Engineer: The target, an acetyltransferase, has this sequence: MEKIKVTENELDELMAVIQEVWPEAFVPIIGQKQVDYMLKTYQSKKQIQKELTEGVSYFLLKSEEKTVGYTAYEEINGKIYLSKLYLLNKVRGQGLTSSVFRWYEELAAQTKEREIFLRVNQGNHQAIEVYKHEGFEITEELISDIGQGFQMVDYKMKKALA

The starting design, a 91-residue minibinder, has this one: MSYNLNYERAEELLELFKEEGVVEAILELNKGESPYVTEEDYEDAISLMLDIMDVFFKEYFANGDPEGMELREEAVEVLDELPDALEEAEQ

Structure prediction before any mutation:
Amino acid sequence: MEKIKVTENELDELMAVIQEVWPEAFVPIIGQKQVDYMLKTYQSKKQIQKELTEGVSYFLLKSEEKTVGYTAYEEINGKIYLSKLYLLNKVRGQGLTSSVFRWYEELAAQTKEREIFLRVNQGNHQAIEVYKHEGFEITEELISDIGQGFQMVDYKMKKALA
Amino acid sequence: MSYNLNYERAEELLELFKEEGVVEAILELNKGESPYVTEEDYEDAISLMLDIMDVFFKEYFANGDPEGMELREEAVEVLDELPDALEEAEQ
């Protein structure tokens, strides 16, 4: 699996995969209206362009020359915040998620960061089990208002690397 | 709009929106370039409020500062006003 860093030239491809993966991942958990709102705001092209200038790194995930998902991270206080990791349903069960986590572990070693942490929706039971298998532990519950009366009901999970 | 916010600047901008209201805050940030708030201005303000929320959230999420979460929730209240204003401007 290849990882392609997103710059201005890759934004349209990133937006296309976001529009495909988000309904698959989230409509069963939070509903179509909340997904539409979040795609218009938190995952809009404008917002992502701004995040790229602020030090968030986005990557297209490609399998057999096709974009099958994306991931994003940033470094905060000597830790890796894995803010996005999404794969299309059609490529699940092929070890791609584990490959992405090995890459993040290598990144942390190179940058001497000692922890990876993330958020995951509490209703995303399959992702939670994958993260537990990768050595993440739940450390906190997070209930966040995100506007328009919508909420995200998440866990904070973390993995110590040293 | 500023893209490189620190915590102090995020607090200042949030207070501006809360005290003056979204229309007046946007007009002040435009520094008199236009007497009208455009659709792009509302989109910029939404993006700015998401950034402000993120600064406060990351303070809580990474550093454990509970005030960060409180300020984030205040920013959510401003965010709630912006989508409605954008819809009205598009009509």
């Amino acid at each position: 699996m290849e990882k392609i860093k997103v710059t201005e030239n890759e934004l349209d491809e990133l937006m296309a995969v976001i529009q495909e993966v988000w309904p698959e991942a989230f409509v069963p958990i939070i509903g179509q209206k909340q997904v539409d709102y979040m795609l218009k705001t938190y995952q809009s092209k404008k917002q992502i362009q701004k995040e790229l200038t602020e030090g968030v790194s986005y990557f297209l995930l490609k399998s057999e020359e096709k974009t099958v998902g994306y991931t994003a991270y940033e470094e905060i206080n000597g830790k890796i915040y894995l803010s996005k990791l999404y794969l299309l349903n059609k490529v699940r069960g092929q070890g791609l998620t584990s490959s992405v986590f090995r890459w993040y572990e290598e990144l942390a070693a190179q940058t001497k960061e000692r922890e990876i942490f993330l958020r995951v929706n509490q209703g995303n039971h399959q992702a939670i089990e994958v993260y537990k298998h990768e050595g993440f532990e739940i450390t906190e519950e997070l209930i966040s208002d995100i506007g328009q009366g919508f909420q995200m009901v998440d866990y904070k999970m973390k993995k110590a690397l040293a | 709009m500023s893209y490189n916010l620190n915590y102090e600047r995020a607090e200042e901008l949030l207070e501006l929106f809360k005290e003056e209201g979204v229309v007046e805050a946007i007009l002040e940030l435009n520094k008199g370039e236009s007497p009208y708030v455009t659709e792009e201005d509302y989109e910029d303000a939404i993006s700015l409020m998401l950034d402000i929320m993120d600064v406060f959230f990351k303070e809580y999420f990474a550093n454990g500062d509970p005030e960060g979460m409180e300020l984030r929730e205040e920013a959510v209240e401003v965010l709630d006003e912006l989508p409605d204003a954008l819809e009205e401007a598009e009509q």

Where do they meet?

Analyst: The binder's third helix runs from the target's helical residues Y42, K46, Q47 and K50 across strands carrying E74, I76, Y81, F117 and L142. Its fourth helix lies by the target's D145 to Q148. Every structure and outcome here is a computed prediction, not a measurement.

Engineer: The first step makes two replacements in the binder, F61Y and V76K. What do the original residues touch?

Analyst: F61 rests against the target's Y81, F117, R119, L142 and K156, and V76 against its D145. The variant is far inferior to the starting design by the score. It has no reliable predicted placement, and either replacement could be responsible.

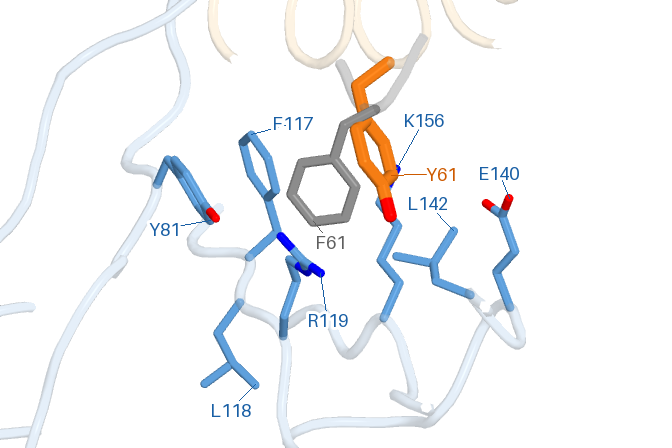
F61Y overlaid on the earlier pose near the target's Y81, F117 and L142, with the old side chain gray, the new one orange and target residues blue. Throughout, dashed lines are the polar contacts of just the one model drawn; the text counts only contacts that most of the models share.

Engineer: What about R72N?

Analyst: The binder's R72 hydrogen-bonds to the backbone of the target's D145. By the score, this single replacement is greatly inferior. The binder's position becomes uncertain, probably because asparagine is too short to make arginine's bond.

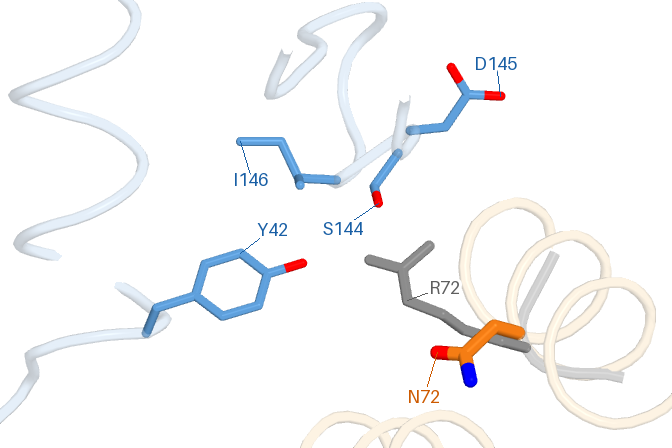
R72N overlaid on the earlier pose, with the target's S144, D145 and I146.

Engineer: Next come K58Y and M69Q.

Analyst: The binder's K58 lies along the target's I76 and Y81 and forms a salt bridge with E74, while M69 grazes the target's I143 and S144. The pair is far inferior by the score, with no dependable docking. Tyrosine cannot supply the salt bridge, a plausible cause, though M69Q may contribute.

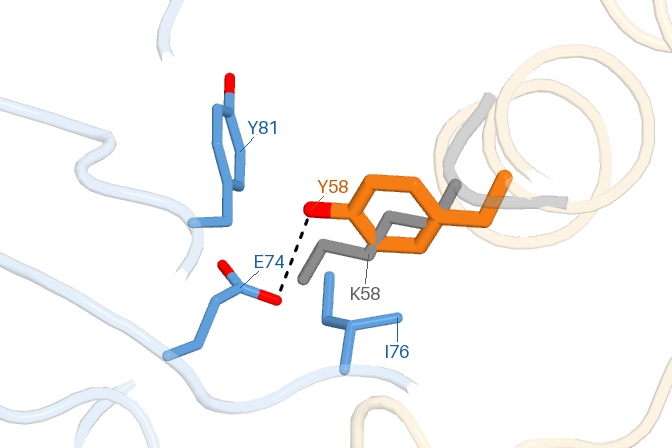
K58Y beside the target's E74, I76 and Y81.

Engineer: And V76S with D84T?

Analyst: The binder's V76 leans on the target's D145, and D84 makes no lasting contact. The result is inferior by the score by a wide margin, and the complex is unresolved. Both polar replacements of V76 accompany large drops, suggesting that its nonpolar bulk matters, but neither is tested alone.

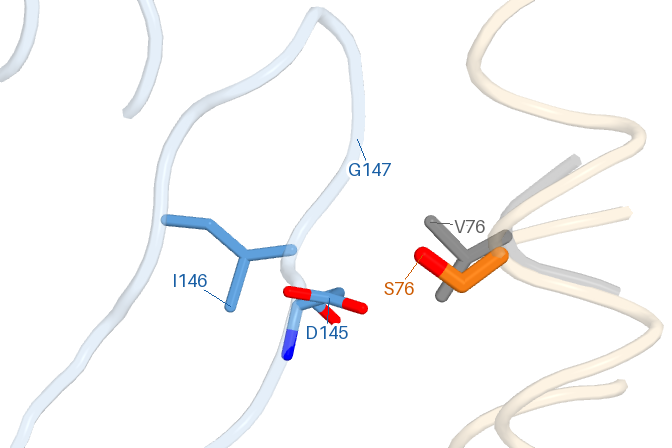
V76S with the target's D145, I146 and G147.

Engineer: How do L27K and F61M fare?

Analyst: L27, in the binder's second helix, has no regular target partner, while F61 occupies the patch around the target's F117. This variant is superior by the score and becomes the parent sequence, the design that subsequent replacements build on. M61 keeps the target's F117, L142 and K156, including a backbone hydrogen bond to K156, but gives up Y81 and R119. Flexible methionine may fit more easily than a rigid ring, although K27, still without a partner, could help indirectly.

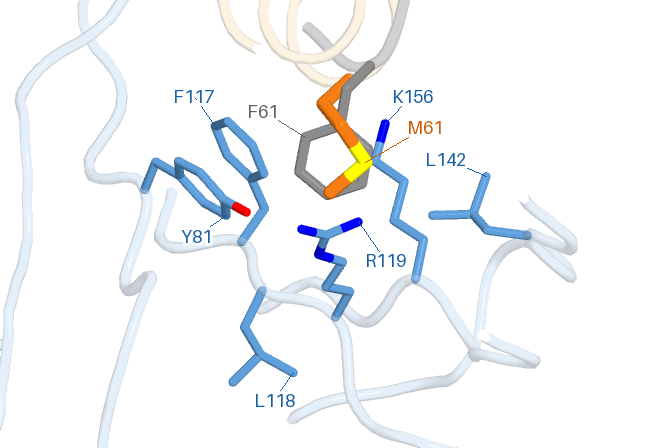
F61M among the target's Y81, F117, R119, L142 and K156.

Engineer: The next step combines S47R and L50P.

Analyst: The binder's S47 hydrogen-bonds to the target's Q47 and K50, and its L50 nestles against the target's T41, Y42 and Q47. The score rates this far inferior to the parent sequence. No trustworthy arrangement emerges. Proline may disrupt the third helix, and arginine would add positive charge near target lysines.

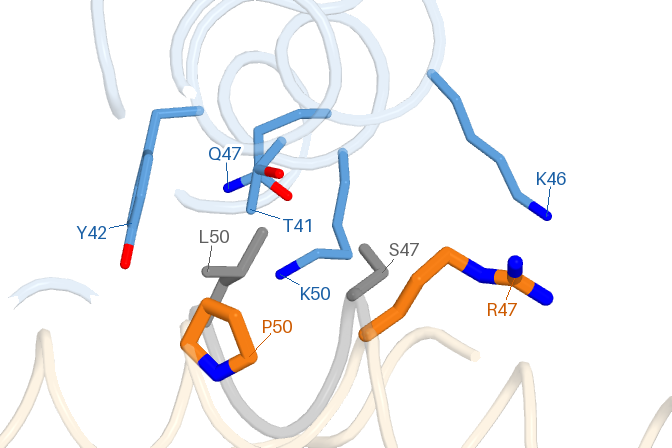
S47R and L50P with the target's T41, Y42, K46, Q47 and K50.

Engineer: What happens with N4E and D80N?

Analyst: The binder's loop residue N4 brushes the target's T53 and E54. Its D80 touches the target's G147 and hydrogen-bonds to the Q148 backbone. The variant is inferior by the score. N80 keeps the bond but loses G147, E4 has no persistent contact, and the binder's M53 leaves the target's Y42. The looser packing may explain the decline, whichever replacement causes it.

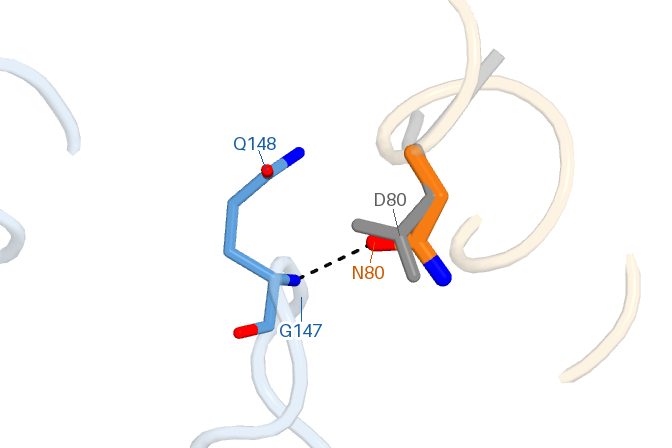
D80N next to the target's G147 and Q148.

Engineer: Now E43D together with R72N?

Analyst: The binder's E43 only skims the target's K46, while R72 bonds to the target's D145 backbone. The outcome is again much inferior by the score, with no credible placement. R72N does comparable damage alone, so this says little about E43D.

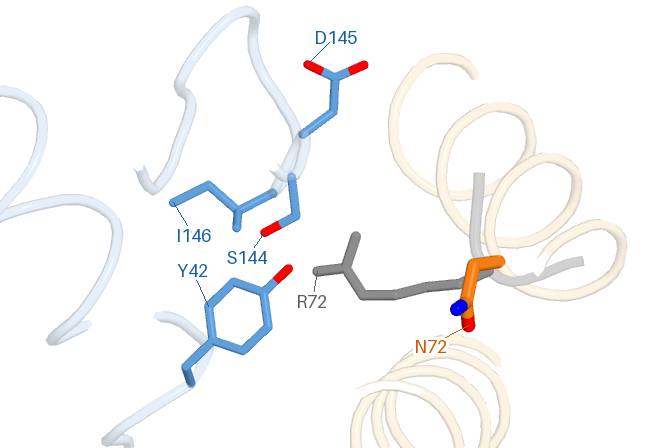
R72N overlaid on the earlier pose near the target's Y42, S144 and D145.

Engineer: Then K18E and D51S.

Analyst: K18, in the binder's first helix, has no consistent target contact. Its D51 hydrogen-bonds to the target's Q47 and pairs with K50, but sits near the like-charged E54. By the score the pair is superior, and both enter the parent sequence. S51 keeps the Q47 bond and touches the target's K50, while the binder's S47 loses its bond to that lysine. Relieving repulsion from E54 may outweigh the lost salt bridge, though E18, also without contacts, may play a part.

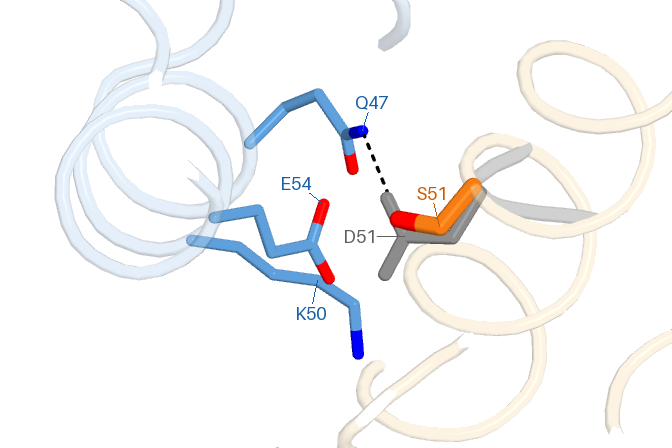
D51S with the target's Q47, K50 and E54.

Engineer: What does E33K do?

Analyst: E33 sits in a binder loop without a stable target partner. The variant is about level with the parent sequence by the score and is not kept. K33 finds no partner either, which probably explains the indifference.

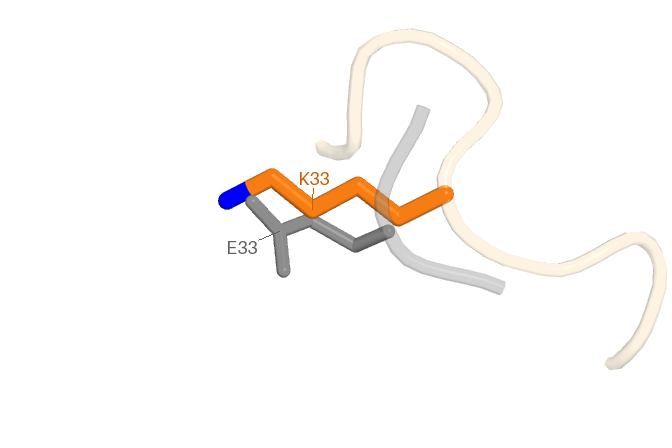
E33K, with no target residue near enough to draw.

Engineer: How about E43L with D80E?

Analyst: The binder's E43 lightly meets the target's K46, and D80 engages the target's G147 and Q148. This combination proves far inferior by the score, and its docking is uncertain. Glutamate keeps the charge but may be too long for that backbone contact, though E43L could also be the cause.

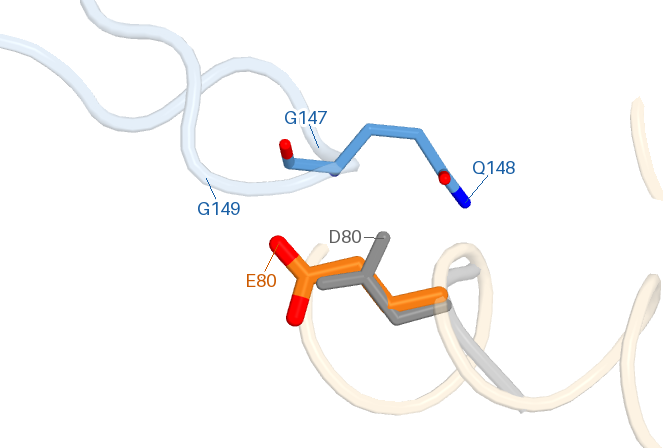
D80E overlaid on the earlier pose, with the target's G147, Q148 and G149.

Engineer: And the pair E43W and M53Y?

Analyst: Besides E43's marginal contact with the target's K46, this affects the binder's M53, which rests on the target's Y42. The score shows a greatly inferior design. W43 reaches the target's Y37, K40 and T41, and Y53 hydrogen-bonds to its S144. However, the binder's R72 loses the target's D145, and D80 loses G147. The larger rings may shift the binder at the fourth helix's expense.

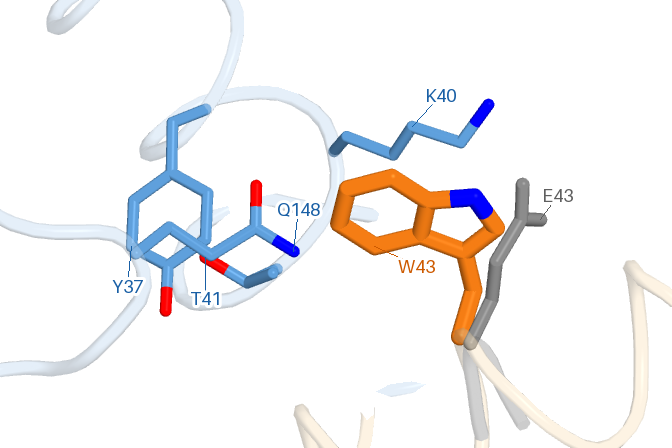
E43W with the target's Y37, K40 and T41, the old binder overlaid on the new pose.

Engineer: The following step is S47D with N63D.

Analyst: The binder's S47 now touches the target's K46 and hydrogen-bonds to Q47, while N63 hydrogen-bonds to the target's N77. Together they are far inferior by the score. D47 gains a salt bridge with the target's K46 and a backbone bond with K50, and D63 keeps N77. Yet the binder's 47 and 51 both lose their bonds to the target's Q47, which may matter more than the new charge pair.

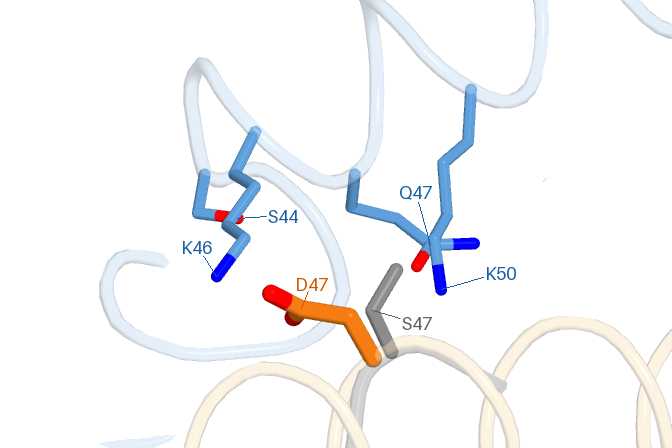
S47D beside the target's K46, Q47 and K50.

Engineer: What about E28K alone?

Analyst: E28, in the binder's second helix, has no sustained target contact. The variant is markedly inferior by the score, a large drop. K28 has none either, but the binder's S47 loses the target's K46, and S51 loses Q47. The contacts don't explain how this charge reversal acts from a distance.

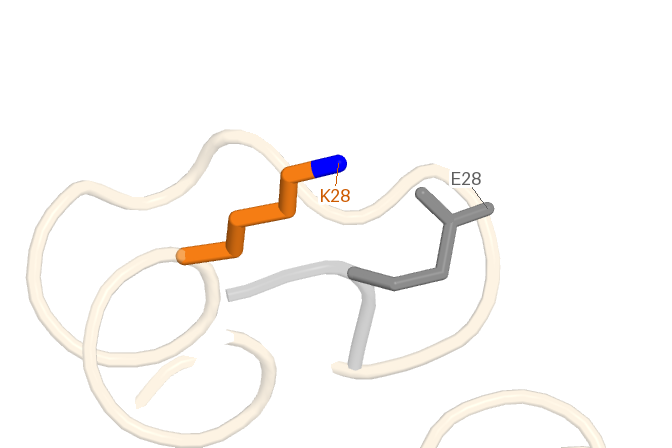
E28K, with the old binder overlaid on the new pose and no target residue within drawing range.

Engineer: And L50Q?

Analyst: The binder's L50 fits against the target's T41, Y42 and Q47. By the score, glutamine is far inferior. Q50 retains only Y42, and the binder's S47, S51 and M53 lose the target's K46, Q47 and Y42, respectively. Leucine's nonpolar branches probably seat this whole stretch of helix.

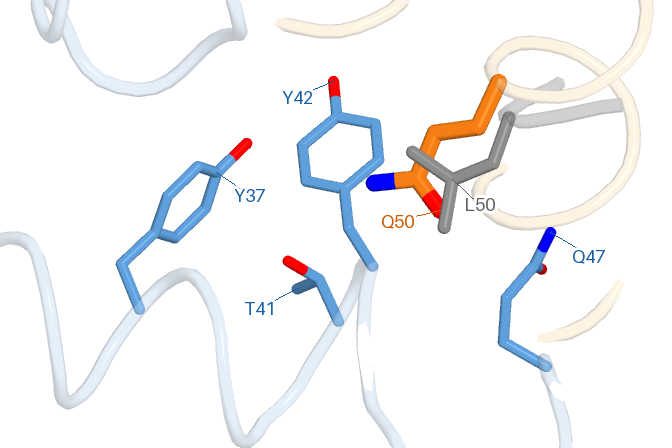
L50Q with the target's Y37, T41, Y42 and Q47.

Engineer: What comes of P83F?

Analyst: P83, in the binder's fourth helix, makes only faint contact with the target's Q148. The replacement is superior by the score and joins the parent sequence. F83 lies against the target's Y37 and Q148. Its ring likely covers surface that proline cannot reach, and removing proline may also steady the helix.

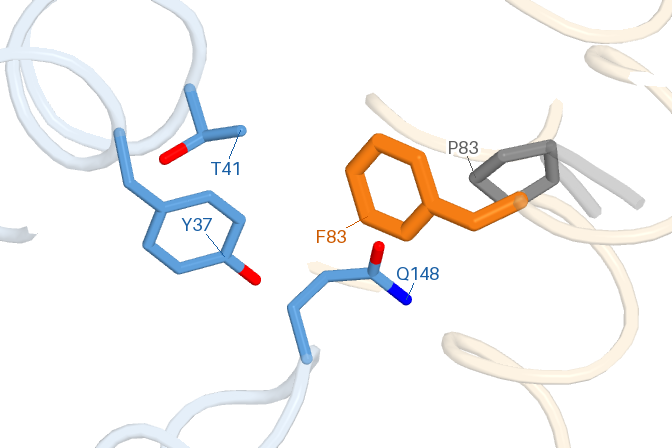
F83 replacing P83 near the target's Y37, T41 and Q148.

Engineer: And N63V?

Analyst: The binder's N63 hydrogen-bonds to the target's N77. The score is essentially unchanged, so the parent sequence stays. V63 touches N77 without the bond, which therefore seems dispensable. Elsewhere, the binder's S47 gains a backbone bond with the target's Q47, and D80 loses the target's G147.

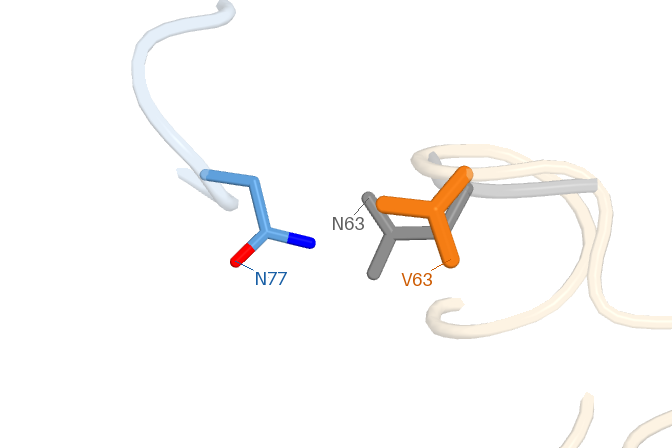
N63V beside the target's N77.

Engineer: Which design is best overall?

Analyst: The one carrying K18E, L27K, D51S, F61M and P83F. It is far superior to the start by the score, with a confidently predicted interface: MSYNLNYERAEELLELFEEEGVVEAIKELNKGESPYVTEEDYEDAISLMLSIMDVFFKEYMANGDPEGMELREEAVEVLDELFDALEEAEQ

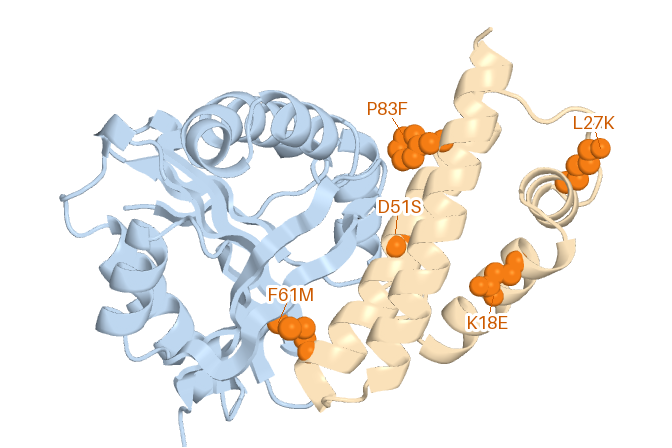
The final complex, with the target pale blue, the binder pale orange and side chains that differ from the start as orange spheres.

Engineer: So what does this target want from a binder?

Analyst: The predictions favor three features most clearly, each isolated by a single replacement: leucine at binder position 50 against the target's T41 and Y42, arginine at 72 reaching the target's D145 backbone, and phenylalanine at 83 against the target's Y37 and Q148.

Paired replacements suggest, less firmly, serines at binder positions 47 and 51 bonding to the target's Q47, methionine at 53 on Y42, lysine at 58 by E74, methionine at 61 on F117 and L142, valine at 76 by D145, and aspartate at 80 by G147 and Q148. The binder's D44 salt bridge with the target's K46, F57 against L142, and Y60 bond to E140 persist but are untested. Binder positions 33 and 63 tolerate the changes tried.

The predictions argue against shortening the binder's R72, putting glutamine or proline at 50, or reversing E28's charge despite its lack of contacts. They also discourage new rings or charge pairs that come at the cost of the existing bonds to the target's Q47 and D145.